The target was UPF0235 protein SCALIN_C03_0099, from Planctomycetota: MININAVKDGIVVSVKVQPNASKERVVGEYADQIKIAVTVAPEKGKANKAVVKVLSQWLGIKNSDIQIISGETSRDKKVFIRNINEEDFSRIKI

The starting design was an 87-residue minibinder: SLPKYSPKINRIYDELKKLAKKLGIKKKNFEVVILPEEPKLESFYEREDQDGKNLILAYKAENDVFYIKMPKKYLKLFKKLIKLLAQ

Computed backbone of the complex, before any changes:
Amino acid sequence: MININAVKDGIVVSVKVQPNASKERVVGEYADQIKIAVTVAPEKGKANKAVVKVLSQWLGIKNSDIQIISGETSRDKKVFIRNINEEDFSRIKI
Amino acid sequence: SLPKYSPKINRIYDELKKLAKKLGIKKKNFEVVILPEEPKLESFYEREDQDGKNLILAYKAENDVFYIKMPKKYLKLFKKLIKLLAQ
């Protein structure tokens, strides 16, 4: 079950990055995290823009409404998503 | 459901948003996110956002951590404000 923190103006979710994938996509649940595949190498922060892009495309929202708030150089990231509540997000199939 | 924040935490949140509005900072360049305490977080911690255009300032107040995104040029101003409000 994905851990979703309700916060002011949105939610925070935990993301697990799978680098060096053949294509960028939301893979599924990984424990309490959303597993996201990216095609970039696992080097220092290269995945951050790709994670934002994948989430933006998956959710149909602007990149500017998605902010990595922690784990910038880690495969384990906390991501803020503006203007969505926990209840609505929990209904989205992964 | 949305967690309850103390009156102090709510005041800090409101004042940070007021400052961003007063400075004319576009919504895409400003954000305040409050999460429960991280065990190893220092009082001030700063790093670039995912685009390299803004900074994220992390500051622990009471049992919560503020993550504040703002343009690099305003870092010192936001640090001063949160320090003043959180004392």

The site centred on target strands carrying hydrophobic Val7, Val12, Ile69 and Phe80. Around these lay polar Asn5 and Gln67, basic Lys8, Lys78 and Arg82, and acidic Asp9 and Glu72. All structures and outcomes here came from computational prediction and assessment of the interface, with nothing measured. Each variant was compared with the best design so far, called the parent sequence.

## Variant 1: L75I

L75I was predicted to leave binding about the same. This position in the binder's second helix made no steady target contact with either side chain, which probably explained the indifference. The parent sequence was kept.

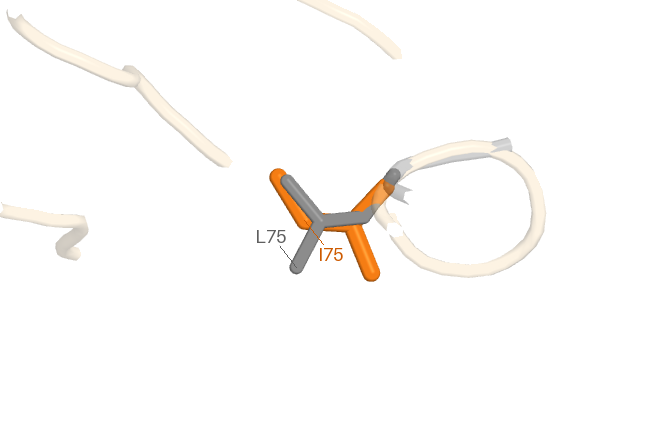
L75I, with no target residue near enough to draw; close-ups show old side chains in gray, new ones in orange and target residues in blue. Throughout, dashed lines are the polar contacts of just the one model drawn; the text counts only contacts that most of the models share.

## Variant 2: K4N+K27E

For K4N+K27E, the computed call was far worse. Binder loop position 4 had no steady contact before or after. Lys27 had rested against target Arg82, which Glu27 only grazed, and binder Tyr5 and Tyr13 lost their packing against target Lys8. The pair did not reveal which mutation was responsible, and it was dropped.

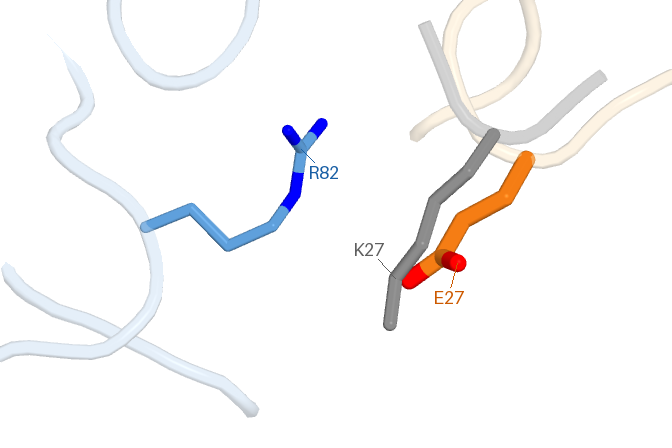
K27E beside target Arg82.

## Variant 3: E42K

As for E42K, the binder was predicted to bind more tightly. Neither residue at this loop position steadily touched the target, although binder Leu2 gained contact with target Lys8. The local contacts did not explain the gain. E42K entered the parent sequence.

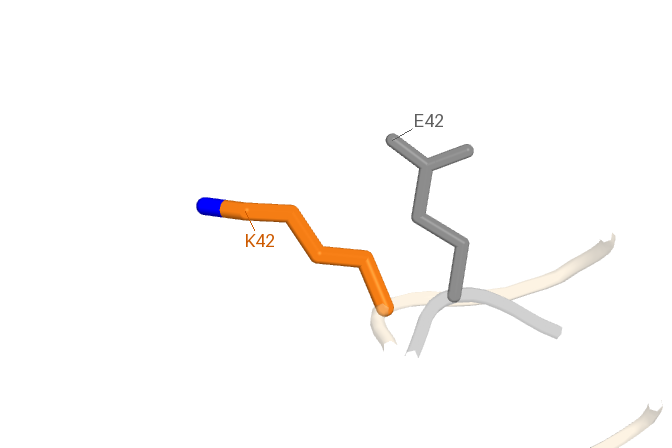
E42K, with no target residue within drawing range.

## Variant 4: K28F+R47A

With K28F+R47A in place, expected binding was far worse, and the binder could not be placed reliably. Binder Lys28 had only brushed target Ser64, whereas Arg47 had formed a salt bridge with target Glu72 and a hydrogen bond to the Ile69 backbone. Losing the arginine seemed the likelier cause, though it was not tested alone. Neither mutation was kept.

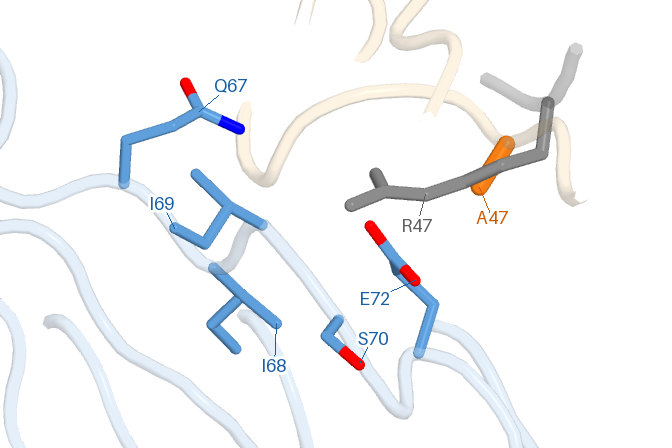
R47A with target Gln67, Ile68, Ile69 and Glu72.

## Variant 5: E31M+K40G

With E31M+K40G, the modelled hold on the target tightened. On the binder's first strand, Glu31 had paired with target Arg82 but sat near the like-charged Asp9. Met31 gave up that salt bridge, kept contact with target Phe80 and reached Gln67 and Ile69, while the backbones of binder Lys27 and Phe30 hydrogen-bonded to Arg82. Relieving repulsion and covering hydrophobic surface plausibly helped, although K40G, in a loop without steady contacts, could also have contributed. Both were carried forward.

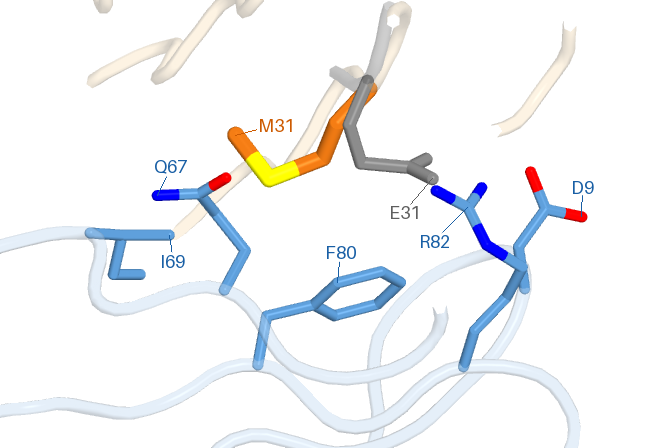
E31M among target Asp9, Gln67, Ile69, Phe80 and Arg82.

## Variant 6: K4N

Introduced into the parent sequence, K4N produced no net change in predicted binding and was not retained. Binder position 4 again made no steady contact. This suggested that the loss in variant 2 involved K27E or the combination, at least in that earlier background.

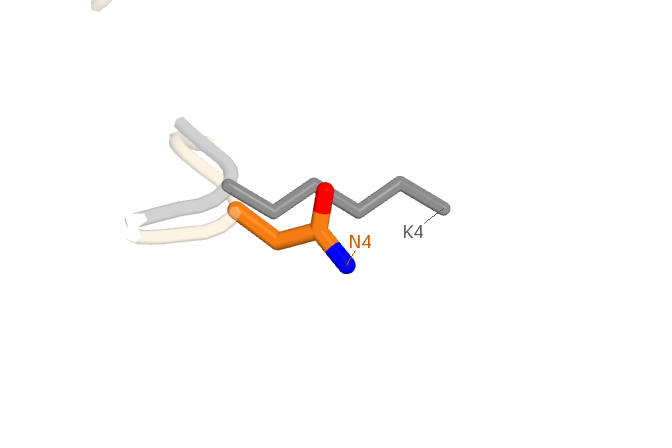
K4N, with no target residue close enough to show.

## Variant 7: Y5L+D49M

Next came Y5L+D49M, which greatly worsened predicted binding and left no dependable bound arrangement. In the binder's loops, Tyr5 had lain against target Lys8, and Asp49 had scarcely reached target Gln67. Losing an aromatic face for the lysine, or replacing a loop charge with a hydrophobic chain, might have been responsible. Both were discarded.

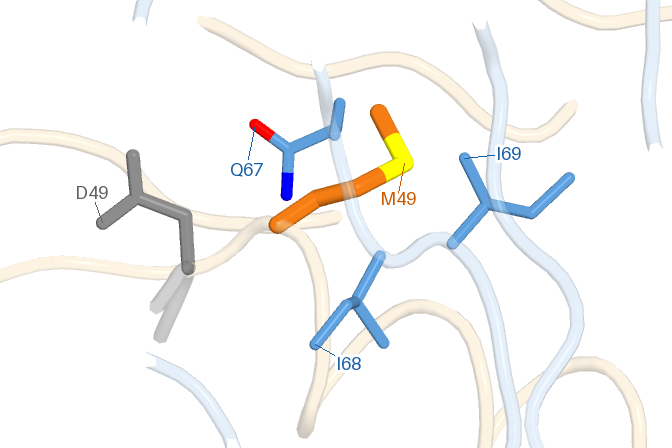
D49M laid onto the earlier design's pose, near target Gln67, Ile68 and Ile69.

## Variant 8: N10E+M31F

For N10E+M31F, the computed call was no real difference. In the binder's first helix, Glu10 turned a marginal contact with target Lys8 into a salt bridge. Phe31 covered target Gln67, Ile69 and Phe80, as methionine had. Losses elsewhere, including binder Gln50's hydrogen bond to the target Ile66 backbone, may have offset the new pairing. The parent sequence stood.

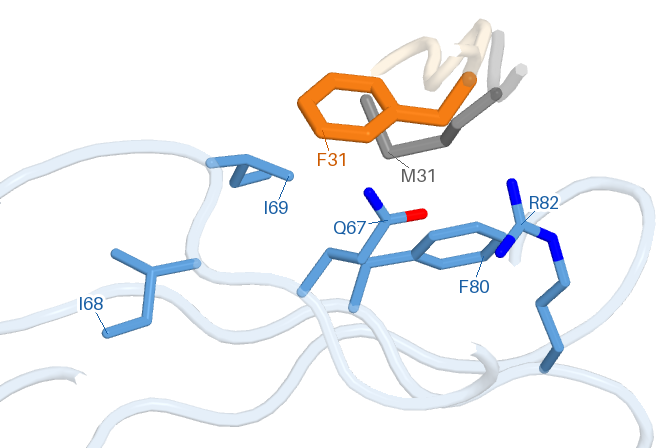
M31F with target Gln67, Ile69, Phe80 and Arg82.

## Variant 9: L35A+Y67W

As for L35A+Y67W, predicted binding roughly matched the parent sequence. Binder Leu35 had contacted target Asn5, Val12 and Ile69, but alanine only skimmed Ile69. On the binder's fourth strand, the larger Trp67 kept target Ile69 and added Ser70. One change may have compensated for the other, and neither was adopted.

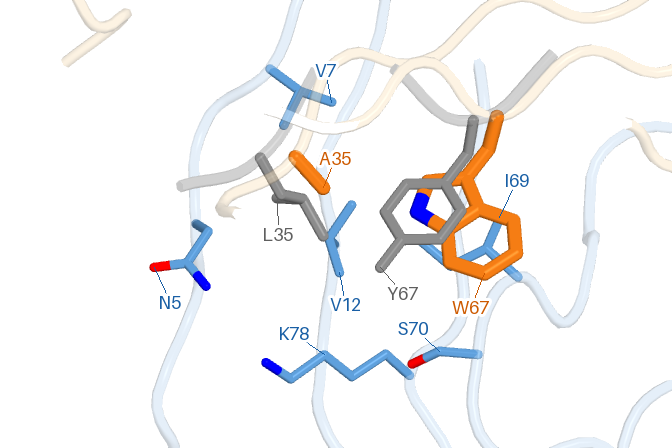
L35A+Y67W with target Asn5, Val12, Ile69 and Ser70.

## Variant 10: L2G

With L2G in place, the binder was expected to bind about as well. Glycine gave up the leucine's contacts with target Val7 and Lys8, while binder Val33 and Tyr45 gained contacts with target Ile69. The leucine therefore appeared dispensable, but the parent sequence was left unchanged.

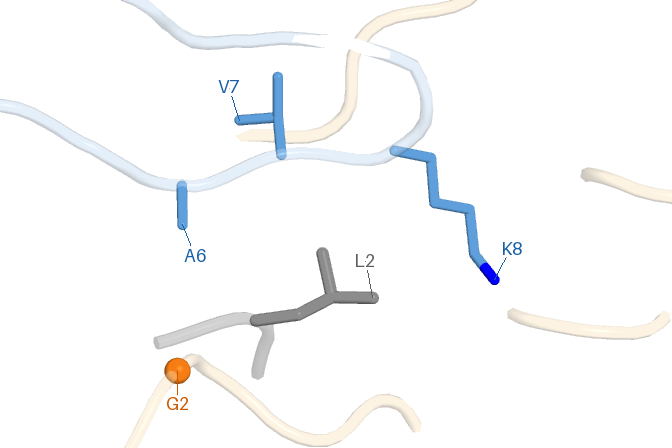
L2G beside target Ala6, Val7 and Lys8.

## Variant 11: M31F

With M31F alone, the modelled hold was essentially unchanged. The ring met the same target residues as methionine: Gln67, Ile69 and Phe80. Together with variant 8, this suggested that the patch accepted either hydrophobic side chain without rewarding extra bulk. Met31 stayed.

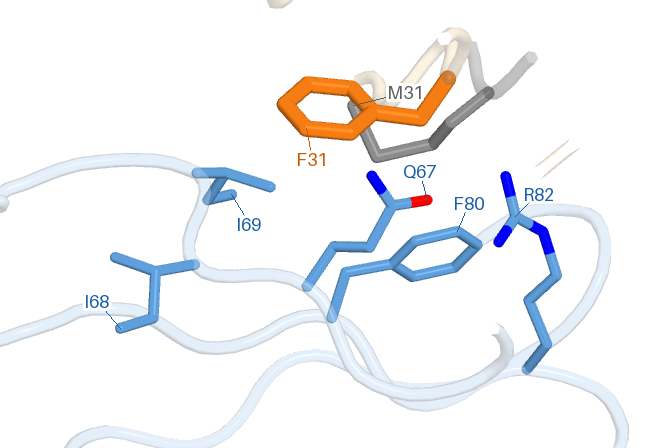
M31F facing target Gln67, Ile69 and Phe80.

## Variant 12: K27E+L35Y

Introduced into the parent sequence, K27E+L35Y produced a gain in predicted binding. Binder Tyr35 kept leucine's contacts with target Asn5, Val12 and Ile69, reached Lys78 and hydrogen-bonded to Asn5. A ring with a polar tip plausibly suited this border between hydrophobic and polar surface.

Binder Glu27 retained the backbone hydrogen bond to target Arg82 and also lay against that residue. That bond had appeared only after variant 2, perhaps explaining why glutamate was now accommodated. The two contributions were not separated, and both mutations were carried forward.

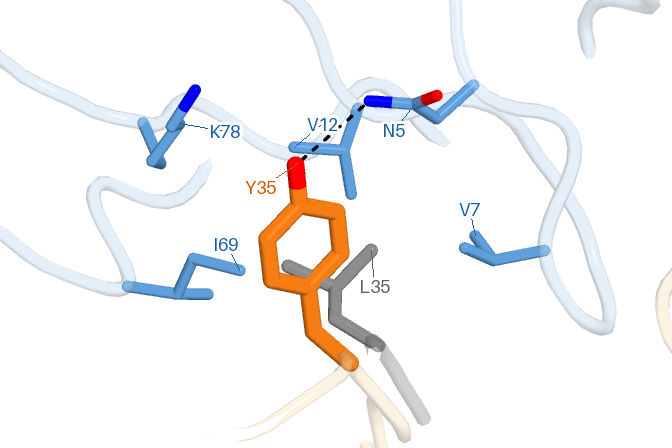
L35Y among target Asn5, Val7, Val12, Ile69 and Lys78.

## Variant 13: Y35Q+Q50D

Next came Y35Q+Q50D, which worsened predicted binding. Binder Gln35 still hydrogen-bonded to target Asn5 and touched Val12, but lost Ile69 and Lys78. Binder Gln50 had touched target Val52 and hydrogen-bonded to Gln67 and the Ile66 backbone. The shorter Asp50, lacking an amide donor, merely rested against target Lys49. Either loss could have mattered, and the pair was dropped.

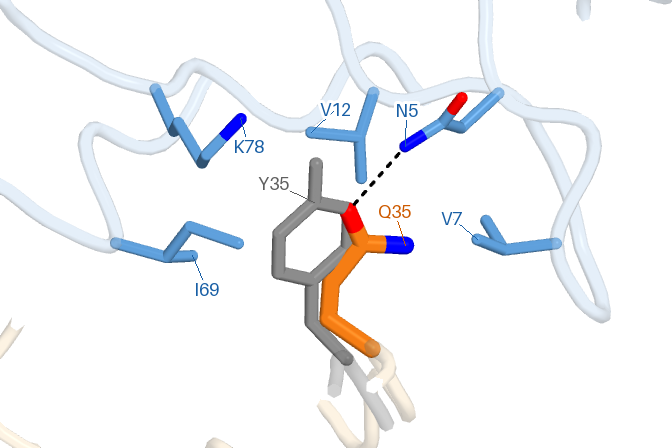
Y35Q with target Asn5, Val12, Ile69 and Lys78.

## Variant 14: Y45F+Y67L

For Y45F+Y67L, the computed call was about even. Without its hydroxyl, binder position 45 lost hydrogen bonds to target Glu72 and the Ile69 backbone. Binder Leu67 covered Ile69 as tyrosine had. Neither tyrosine seemed essential, though both remained in the parent sequence.

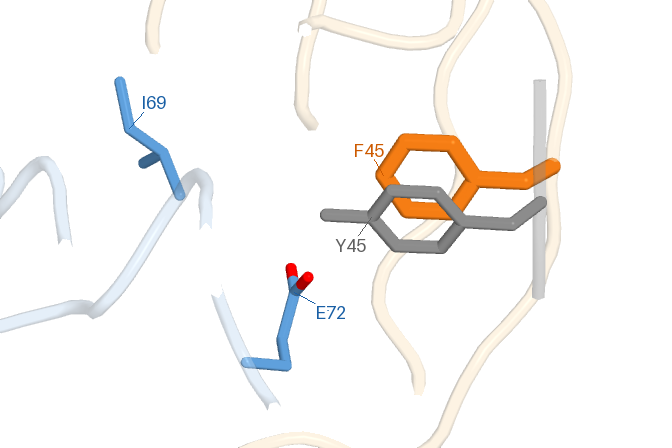
Y45F near target Ile69 and Glu72.

## Variant 15: P3K+R47L

As for P3K+R47L, the binder was predicted to bind more loosely. Binder position 3 lost only a glancing contact with target Ala6. Leu47, on the binder's second strand, still touched target Glu72 but could supply neither the salt bridge to it nor arginine's hydrogen bond to the Ile68 backbone. This pointed to the polar interactions, without excluding an effect of losing proline. Neither mutation was kept.

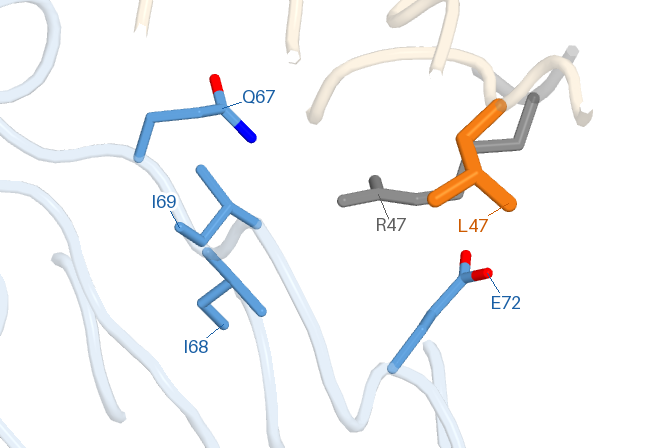
R47L beside target Ile68, Ile69 and Glu72.

## Variant 16: L2F+E27L

With L2F+E27L in place, expected binding was far worse, and the binder shifted on the target. Phe2 kept target Lys8 but lost Val7, while Leu27 disengaged from target Arg82. Binder Tyr5 and Asn10 also let go of Lys8. Extra bulk at position 2 or a hydrophobic residue at 27 might have driven the shift. The parent sequence stood.

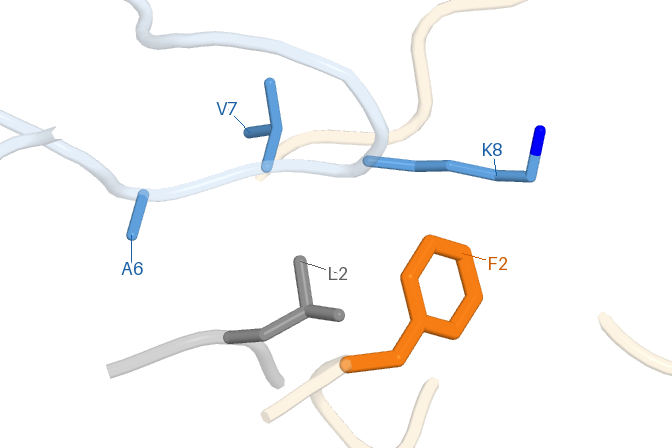
L2F with target Ala6, Val7 and Lys8.

## Variant 17: Y45R+R47E

With Y45R+R47E, the modelled hold loosened. Binder Arg45 preserved tyrosine's hydrogen bond to the target Ile69 backbone and took over the salt bridge to Glu72. Glu47, however, hardly reached target Ile68, and binder Glu27 lost its backbone bond to target Arg82. Relocating the arginine apparently did not make up for an acid at 47, and the pair was discarded.

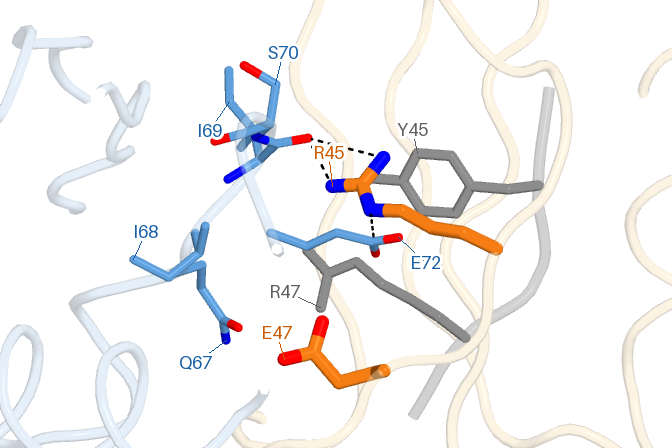
Y45R+R47E with target Ile68, Ile69, Ser70 and Glu72.

## Final design

The best design carried K27E+E31M+L35Y+K40G+E42K and was predicted to bind far better than the start, with a confidently modelled interface.

Its sequence was: SLPKYSPKINRIYDELKKLAKKLGIKEKNFMVVIYPEEPGLKSFYEREDQDGKNLILAYKAENDVFYIKMPKKYLKLFKKLIKLLAQ

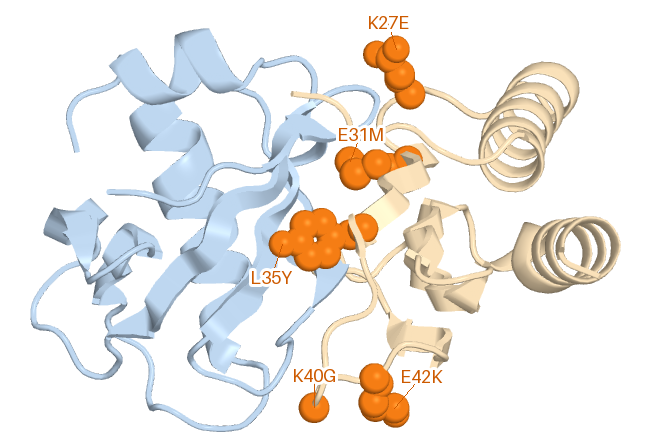
The final complex, with the target pale blue, the binder pale orange and side chains that differ from the start as orange spheres.

## What the target wanted

The predictions favored hydrophobic cover from the binder's first strand: methionine or phenylalanine at 31 against target Gln67 and Phe80, alongside Val33, and tyrosine at 35 spanning target Asn5, Val12, Ile69 and Lys78. Around this they favored polar anchors, with binder Arg47 pairing with target Glu72, Gln50 bonding to target Ile66 and Gln67, and the backbones of binder residues 27 and 30 holding target Arg82. The best design also kept Tyr5 against target Lys8, and lysine was preferred to glutamate at binder position 42 for unclear reasons. Binder position 67 accepted tyrosine, tryptophan or leucine over target Ile69.

The predictions argued against replacing binder Arg47 or Tyr5, combining Gln35 with Asp50, or combining Phe2 with Leu27. Each warning came from paired mutations, so blame on any single residue remained an inference.